Helices, loops and a short stretch of strand met at this site on antibiotic biosynthesis monooxygenase from Actinomycetes, placing nonpolar methionine, tryptophan and proline among arginines, an aspartate and exposed backbone. A binder had to cover the greasy surface while leaving the polar groups with partners or access to water. All structures and binding outcomes described here came from computation, and none was measured.

Target sequence: MPHVLVHQRISEFRRWKEVFDRLGPARAAASCRSTAVFRNREDLHEVVVLFDFDDLARARQHMGSAELRQAWQDAGVTDPGTRSVLDAVEARR

Starting nanobody (VHH): QLQLVESGGGLVQAGGSMRLSCAASRNIDGYLVGWHRQAPGKQRELVAKIFFGNTKYADSVKGRFTISRDNTKNTVYLQMNSLKVEDTAVYYCAARDWFGDDTYWGQGTQVTVSS

Predicted starting complex, target first:
């Protein structure tokens, strides 16, 4: 299952998180099954998100939408950062 | 499939001003767009970048250079004031969309600052 790991820079976490949460249904429609959200303890303007998508083509279509681009501006994303597409190799319990 | 074309470079005396333009072949709203420069024998370095209304500058150009964009013309500008001989370089425009891995580069425009 493909995962997407994103590092972004943001102006303020509360503002970002409100928009992020509102986009939950849109992510689900794009095949996102779960998210894990992290903050960098040493740089509070950095967020890290691990997304679990079933379908990267639908994820890419969602990520290219005008509505999402506007949402990220509203969320105060100051630098889109980096994105990695990952395949799971091993998960231990 | 994004094409970027820089213009506005040339010869200018130290202390002078110059404005570079980066014209995109299509809408670049939502792209991270930056100006980089490469002096002879040096590595290419970031000069300024813009993402929506957020700008960031290299320390060497803060207060002298201003990056801006006009989305109606799909164009990003670099206003360069108080130019120094050490600003002499080929200036490149680069753009990366929010989701994509690819960075699109222009061919560059020469800026030469004479003393």
């Amino acid at each position: 299952m493909p995962h997407v790991l994103v590092h972004q820079r943001i102006s303020e976490f509360r503002r970002w998180k409100e928009v992020f949460d509102r986009l939950g249904p849109a992510r689900a429609a794009a095949s996102c099954r779960s998210t894990a959200v992290f903050r960098n303890r040493e740089d509070l303007h950095e967020v890290v998100v691990l997304f679990d998508f079933d379908d990267l083509a639908r994820a890419r279509q969602h990520m290219g939408s005008a509505e999402l681009r506007q949402a990220w501006q509203d969320a105060g994303v100051t630098d889109p950062g980096t994105r990695s597409v990952l395949d799971a190799v091993e998960a231990r319990r | 499939q994004l094409q970027l074309v820089e213009s506005g470079g040339g010869l200018v005396q130290a202390g002078g001003s110059m404005r570079l333009s980066c014209a995109a072949s299509r809408n670049i709203d939502g792209y991270l767009v930056g100006w980089h420069r490469q002096a002879p024998g040096k590595q290419r370095e970031l000069v300024a970048k813009i993402f929506f209304g957020n700008t960031k500058y290299a320390d060497s150009v803060k207060g002298r250079f201003t990056i801006s964009r006009d989305n109606t013309k799909n164009t990003v500008y670099l206003q360069m004031n108080s130019l120094k001989v050490e600003d002499t370089a080929v200036y490149y425009c680069a753009a990366r969309d929010w989701f994509g891995d690819d960075t699109y580069w222009g061919q560059g425009t020469q800026v030469t600052v004479s003393s």

Residues are numbered sequentially along each chain, without an antibody numbering scheme. At the start, the binder's CDR2 lay against target residues Arg69, Gln73 and Val77 to Pro80, while CDR3 reached Met63, Trp72 and Arg83, among others. Each trial applied one or more swaps to the parent sequence, meaning the best design up to then, and was compared with it. Swaps always refer to the binder.

Trial 1, p.Phe52Asn + p.Trp98Met + p.Asp101Lys, ranked far worse. In the parent sequence, Phe52 had rested on target Arg69 and Gln73, Trp98 on target Val6, Met63, Trp72 and Pro80, and Asp101 had formed a salt bridge with target Arg83. The variant could not be placed reliably. Lost aromatic surface and a reversed charge were both plausible causes.

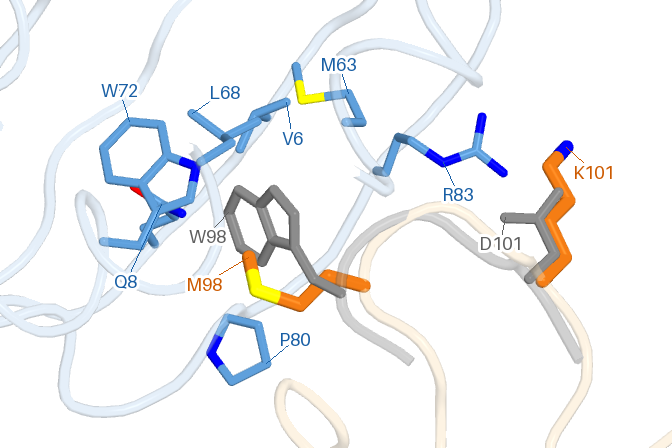
The p.Trp98Met and p.Asp101Lys swaps laid onto the parent's pose near target Met63, Trp72, Pro80 and Arg83, with old side chains gray, new ones orange and target residues blue. Only one of the repeated predictions is pictured each time, with dashes for its possible hydrogen bonds; the description keeps to bonds found in a majority of the models.

In trial 2, p.Asn54Tyr + p.Phe99Tyr + p.Gly100Ser was predicted to bind better. Position 54 traded a hydrogen bond to the backbone of target Val77 for broader packing along Gly76, Val77 and Thr78. Tyr99 kept the backbone hydrogen bond to target Arg83 and reached Gly64, while Ser100 only grazed Arg83. The added packing may have outweighed the loss of the binder's Asp101 salt bridge, though no swap was isolated. All three entered the parent sequence.

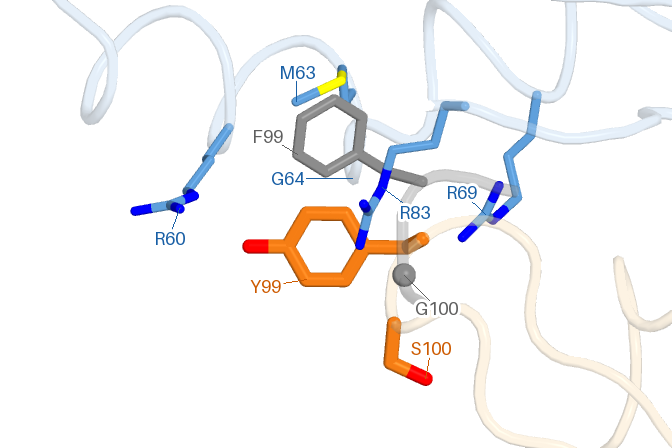
The p.Phe99Tyr and p.Gly100Ser swaps beside target Arg60, Met63, Gly64 and Arg83.

Trial 3 combined p.Leu32Met + p.Phe52Gly + p.Tyr99Arg and gave a predicted loss. The original side chains had touched target Pro80, Gln73 and the Arg60, Met63 and Gly64 patch, respectively. No dependable arrangement emerged for the variant, so it was only an inference that removing aromatic rings, or adding positive charge near target arginines, did the harm.

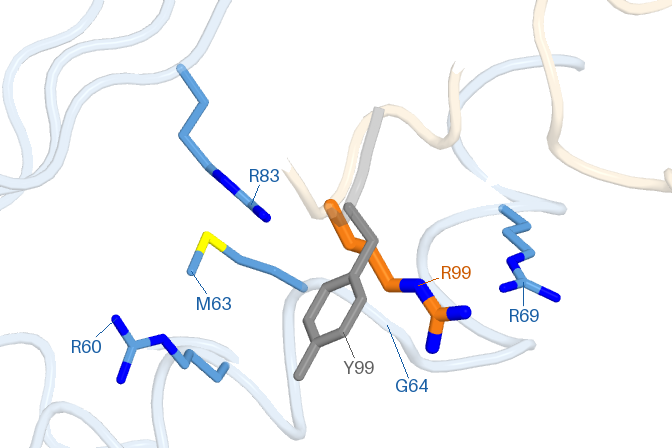
The p.Tyr99Arg swap with target Arg60, Met63, Gly64, Arg69 and Arg83.

In trial 4, p.Asp97Lys was expected to reduce affinity. Asp97 had formed a salt bridge with target Arg69, whereas the lysine found no lasting partner. Neighbouring binder residue Trp98 also lost its hydrogen bond to the target's Pro80 backbone and its packing against Thr82 and Arg83. A positive charge facing this arginine-rich surface probably unsettled CDR3.

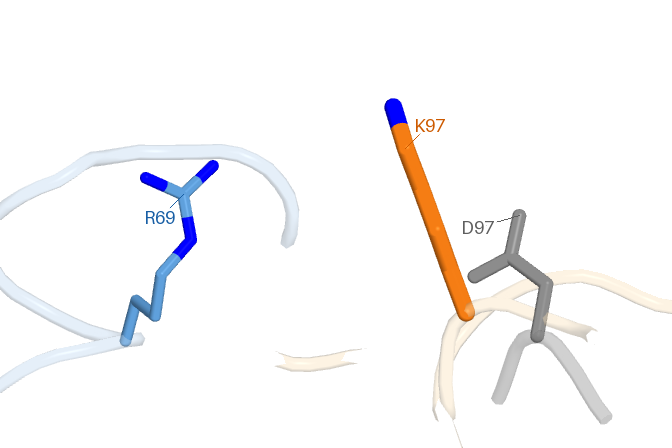
The p.Asp97Lys swap and target Arg69.

Trial 5, p.Gly53Glu + p.Asp101Asn, ranked better. Glu53 brushed target Gln73, where glycine had made no regular contact. Asp101 had by now been only loosely associated with target Arg83, and Asn101 hydrogen-bonded to that residue's backbone. An amide can donate a hydrogen bond where a carboxylate cannot, which may have helped, although the swaps were not separated. Both were carried forward.

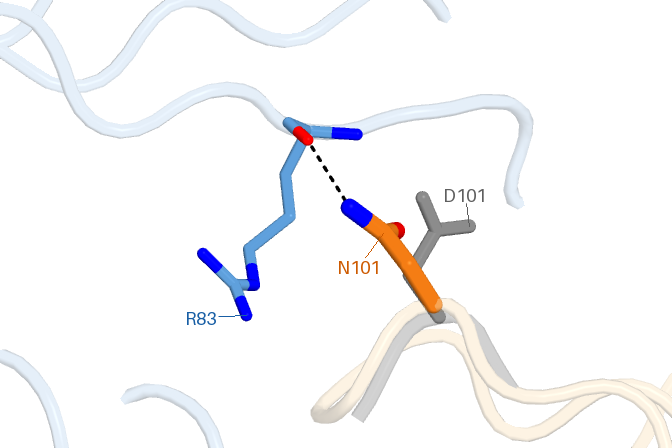
The p.Asp101Asn swap next to target Arg83.

With p.Gly30Arg + p.Tyr54Arg + p.Ser100Pro, trial 6 was far less likely to bind, by the model. Gly30 had sat at the fringe of target Arg69 and Trp72, Tyr54 along target Gly76 to Thr78, and Ser100 near target Arg83. The new contacts could not be established. Charge repulsion, loss of the tyrosine ring and a constrained CDR3 backbone could each have contributed.

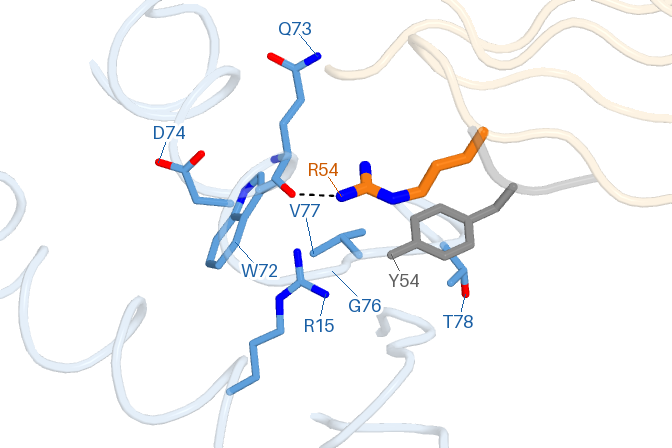
The p.Tyr54Arg swap with target Arg15, Gly76, Val77 and Thr78.

Trial 7 introduced p.Leu32Trp + p.Ser100Arg, for a large predicted loss. Leu32 had leaned on target Pro80, and Ser100 had lightly touched target Arg83. The model found no convincing placement for the variant. Tryptophan may have been too bulky for the leucine's space, and the new arginine may have been repelled by Arg83.

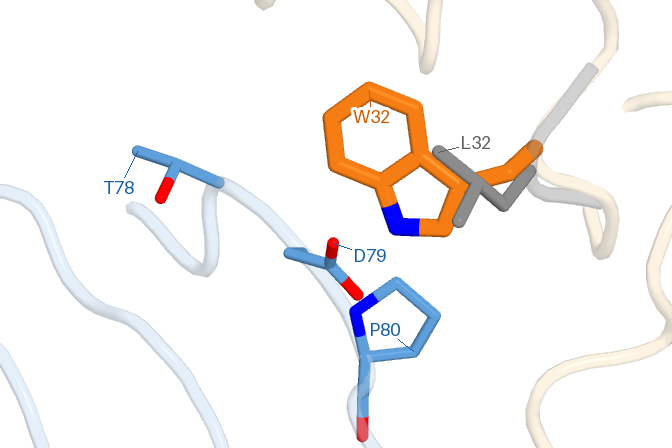
The p.Leu32Trp swap laid onto the parent's pose beside target Thr78, Asp79 and Pro80.

In trial 8, p.Tyr54Asn + p.Trp98Phe + p.Asn101Asp was predicted to bind worse. Asn54 retained only target Thr78. Phe98 lost target Met63 and Leu68 and, lacking the indole NH, made no hydrogen bond to the Pro80 backbone. Asp101 exchanged a backbone hydrogen bond for salt bridges with target Arg60 and Arg83, and binder Asp97 paired with target Arg69. These ion pairs apparently could not repay the lost packing and hydrogen bonds.

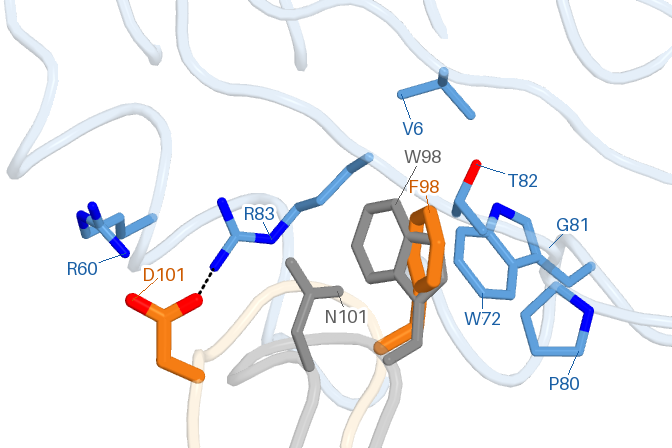
The p.Trp98Phe and p.Asn101Asp swaps among target Arg60, Trp72, Pro80 and Arg83.

Trial 9, p.Phe52Leu + p.Tyr54Thr, ranked worse. Leu52 kept contact with target Gln73 and added Trp72, and binder Glu53 gained a hydrogen bond to Gln73. Thr54, however, reached only target Thr78, giving up Gly76 and Val77. Reduced coverage of that loop was a likely explanation, though a cost from the leucine could not be excluded.

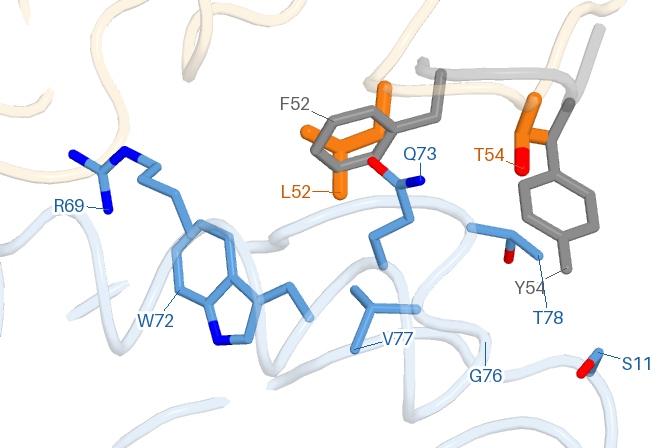
The p.Phe52Leu and p.Tyr54Thr swaps with target Trp72, Gln73 and Gly76 to Thr78.

Trial 10 paired p.Tyr99Arg + p.Asn101Gly and was expected to reduce affinity. Arg99 preserved the contacts with target Met63 and Gly64 and the backbone hydrogen bond to Arg83, but it left Arg60 and brought its charge close to Arg69. Gly101 no longer held the target's Arg83 backbone. Repulsion, the missing hydrogen bond or both may have been responsible.

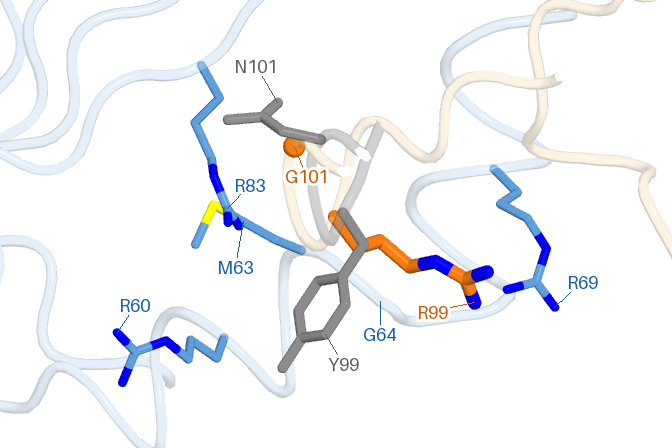
The p.Tyr99Arg and p.Asn101Gly swaps near target Met63, Gly64, Arg69 and Arg83.

In trial 11, p.Tyr54Gln + p.Trp98Tyr + p.Tyr99Arg ranked far worse. On the target, Gln54 kept only Thr78, Tyr98 only Trp72 and Pro80, and Arg99 only Gly64. The hydrogen bonds from positions 98 and 99 disappeared as well. A new salt bridge from binder Asp29 to target Arg69 seemed insufficient to offset thinner packing across both CDR2 and CDR3.

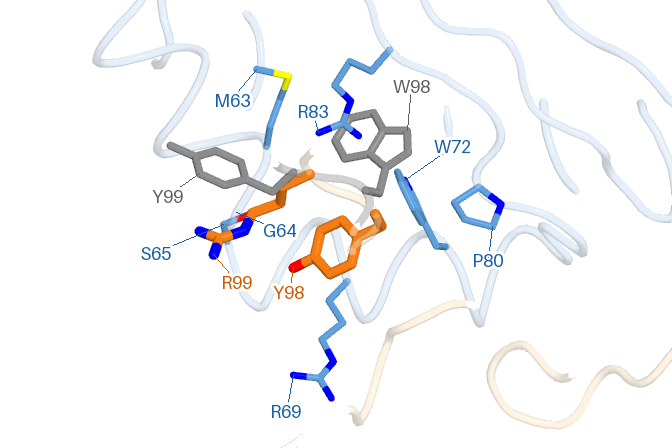
The p.Trp98Tyr and p.Tyr99Arg swaps with target Met63, Gly64, Trp72 and Pro80.

For p.Phe52Pro + p.Arg96Leu, trial 12 returned a large predicted loss. Phe52 had lain against target Gln73, and Arg96 had hydrogen-bonded to the backbone of target Gly81. The variant's position was too uncertain to read contacts from. Proline might have distorted CDR2, and a leucine side chain offered no hydrogen bond donor.

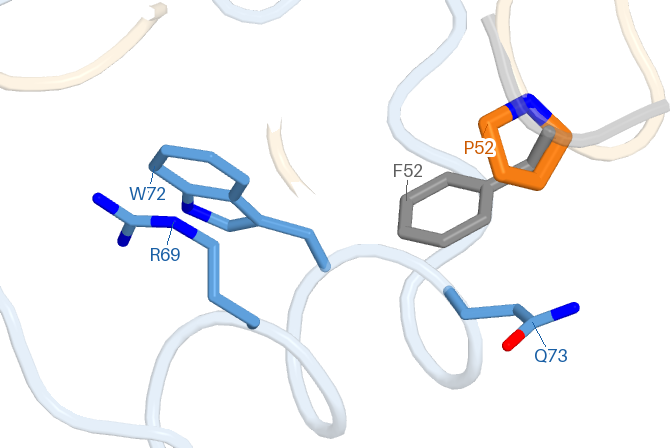
The p.Phe52Pro swap laid onto the parent's pose near target Arg69, Trp72 and Gln73.

Trial 13, p.Tyr99Phe + p.Ser100Phe, was less likely to bind, by the model. Phe99 still met target Arg60, Met63 and Arg83 but lost Gly64, and binder Tyr54 slipped off target Gly76. Phe100 made only glancing contact with Arg83, as serine had. Removing the hydroxyl at 99 or leaving a nonpolar ring with little to cover at 100 may have been costly.

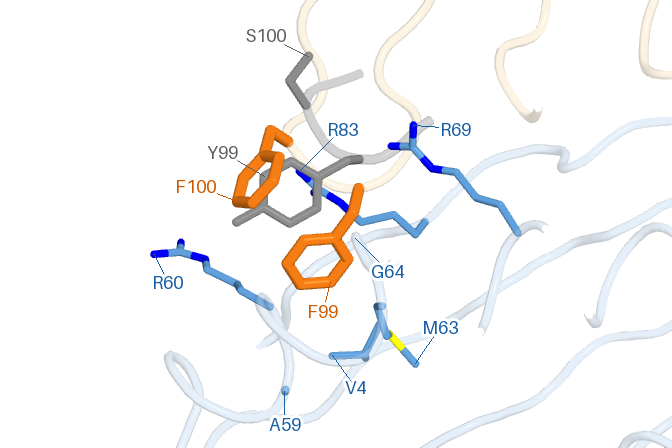
The p.Tyr99Phe and p.Ser100Phe swaps beside target Arg60, Met63, Gly64 and Arg83.

Trial 14 made p.Leu32Tyr + p.Tyr54Arg + p.Tyr99Pro and was predicted to bind far worse. Position 32 shifted from target Pro80 to Asp79, Arg54 held only target Thr78, and Pro99 lost target Arg60. The salt bridge from binder Lys49 to target Asp79 and the hydrogen bond from binder Arg96 to target Gly81 also vanished. Despite some new contacts elsewhere, this suggested a disturbed fit along the target loop.

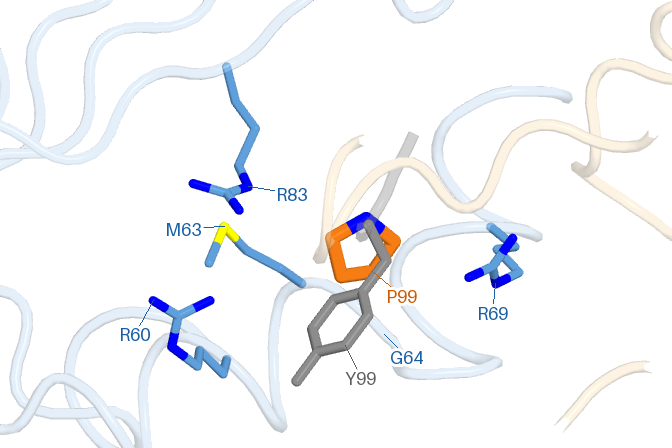
The p.Tyr99Pro swap with target Arg60, Met63, Gly64 and Arg83.

In trial 15, p.Trp98Tyr alone produced a large predicted loss. Tyrosine still touched target Val6, Trp72, Pro80 and Arg83, but it gave up Met63, Leu68, Thr82 and the hydrogen bond to the Pro80 backbone. An aromatic ring was evidently not enough here, and the position seemed to need the size and shape of the indole.

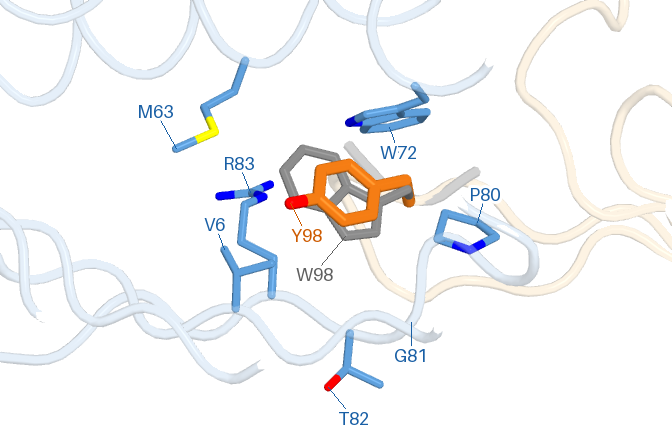
The p.Trp98Tyr swap among target Val6, Met63, Trp72, Pro80 and Arg83.

Trial 16, p.Ser100Glu + p.Thr103Tyr, was expected to enhance affinity. Glu100 only skimmed target Arg83, like the serine, and position 103 had no persistent target contact before or after. Binder Phe51 moved from target Trp72 to Asp79, while binder Trp98 gained target Arg69 but lost Val6 and its hydrogen bond to Pro80. These contacts did not clearly explain the gain, although negative charge may have suited the nearby arginines. Both swaps joined the parent sequence.

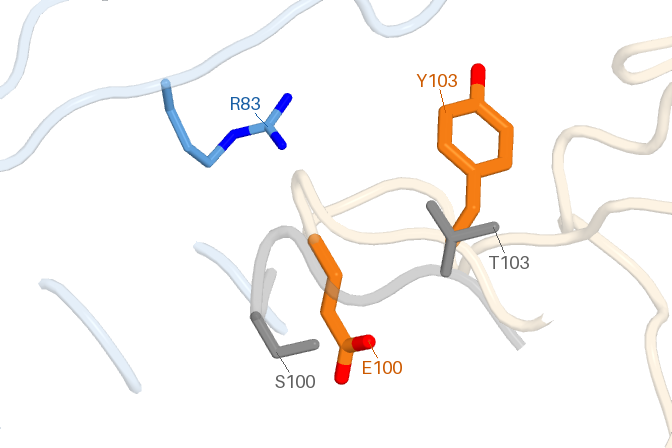
The p.Ser100Glu and p.Thr103Tyr swaps with target Arg83.

In trial 17, p.Tyr99Gln left predicted binding about the same. Glutamine lost target Gly64 but kept Met63, added packing against Trp72 and Arg83, and formed new hydrogen bonds to the Met63 backbone and Arg83. Binder Glu53 and Tyr54 also bonded to target Gln73 and Arg15, respectively. The cost of stripping water from these polar groups may have cancelled their benefit. The parent sequence kept Tyr99.

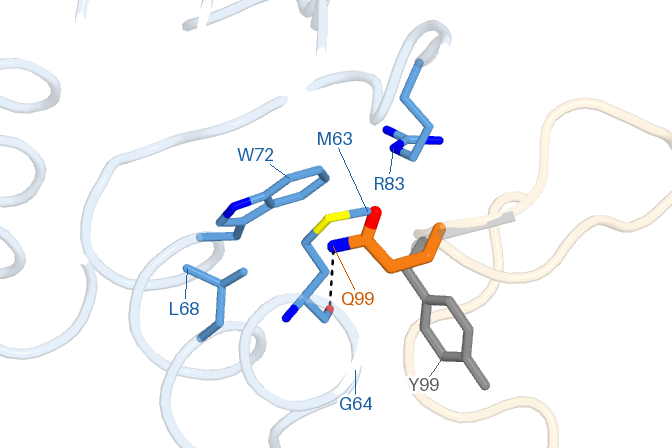
The p.Tyr99Gln swap near target Met63, Gly64, Trp72 and Arg83.

Trial 18, p.Asp97Pro, ranked better. Asp97 had no stable target contact in this parent, and neither did proline. Nearby, the backbone hydrogen bond to target Arg83 passed from binder Tyr99 to Glu100, binder Asn101 gained a hydrogen bond to the same arginine, and binder Trp98 left target Leu68. Proline probably acted indirectly, by restricting CDR3 to a suitable shape. The swap was kept.

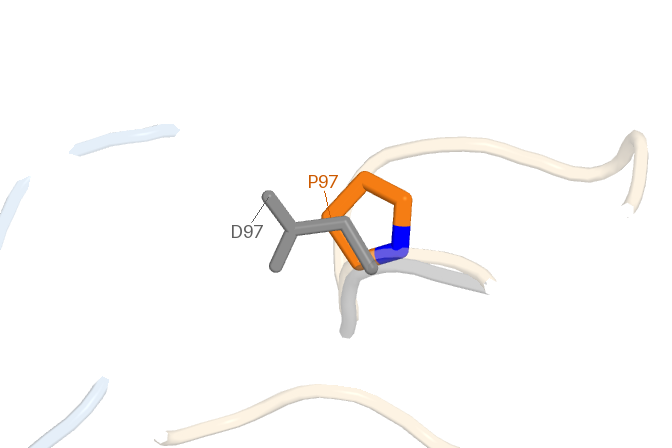
The p.Asp97Pro swap, with no target residue close enough to be drawn.

The design from trial 18 was the best overall and ranked far better than the start, with a confidently predicted interface. It carried p.Gly53Glu + p.Asn54Tyr + p.Asp97Pro + p.Phe99Tyr + p.Gly100Glu + p.Asp101Asn + p.Thr103Tyr.

Final sequence: QLQLVESGGGLVQAGGSMRLSCAASRNIDGYLVGWHRQAPGKQRELVAKIFFEYTKYADSVKGRFTISRDNTKNTVYLQMNSLKVEDTAVYYCAARPWYENDYYWGQGTQVTVSS

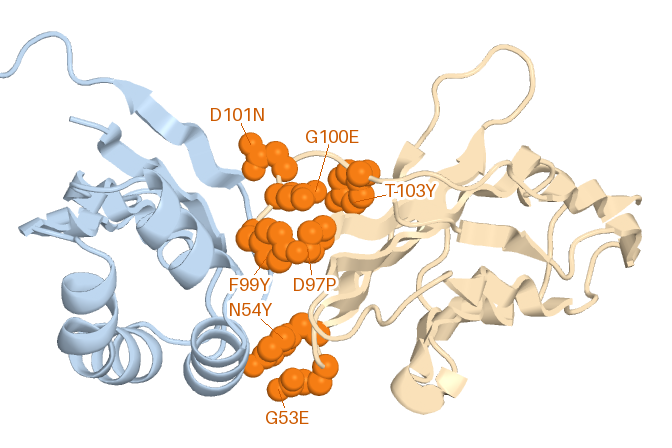
The whole final complex, with the target pale blue, the binder pale orange and the side chains that differ from the start as orange spheres.

The predictions favored a binder built around Trp98, which finally lay against target Gly64, Arg69 and Trp72 and hydrogen-bonded to Met63 and Arg83. They also favored Tyr54 along target Gly76 to Thr78, Phe52 against the helix bearing Gln73, and Leu32 on Pro80. Every variant that replaced one of these ranked worse, though only Trp98 was tested alone. Binder Phe51, Lys49 and Arg96 completed the hold on the target loop, through packing on Val77 to Pro80, a salt bridge to Asp79 and a hydrogen bond to Gly81, respectively.

Elsewhere in CDR3, the preferred pattern was proline at 97, tyrosine or glutamine at 99 against target Met63, and Glu100 and Asn101 hydrogen-bonding to target Arg83, though the latter two were each introduced alongside another swap. The changes to avoid were smaller side chains at the aromatic positions 52, 54 and 98, and added positive charge. Every variant with a new arginine or lysine was a predicted loss, with only p.Asp97Lys isolating the effect. Extra salt bridges did not rescue designs that gave up packing, so the predictions favored keeping broad aromatic contact and surrounding it with neutral or acidic side chains.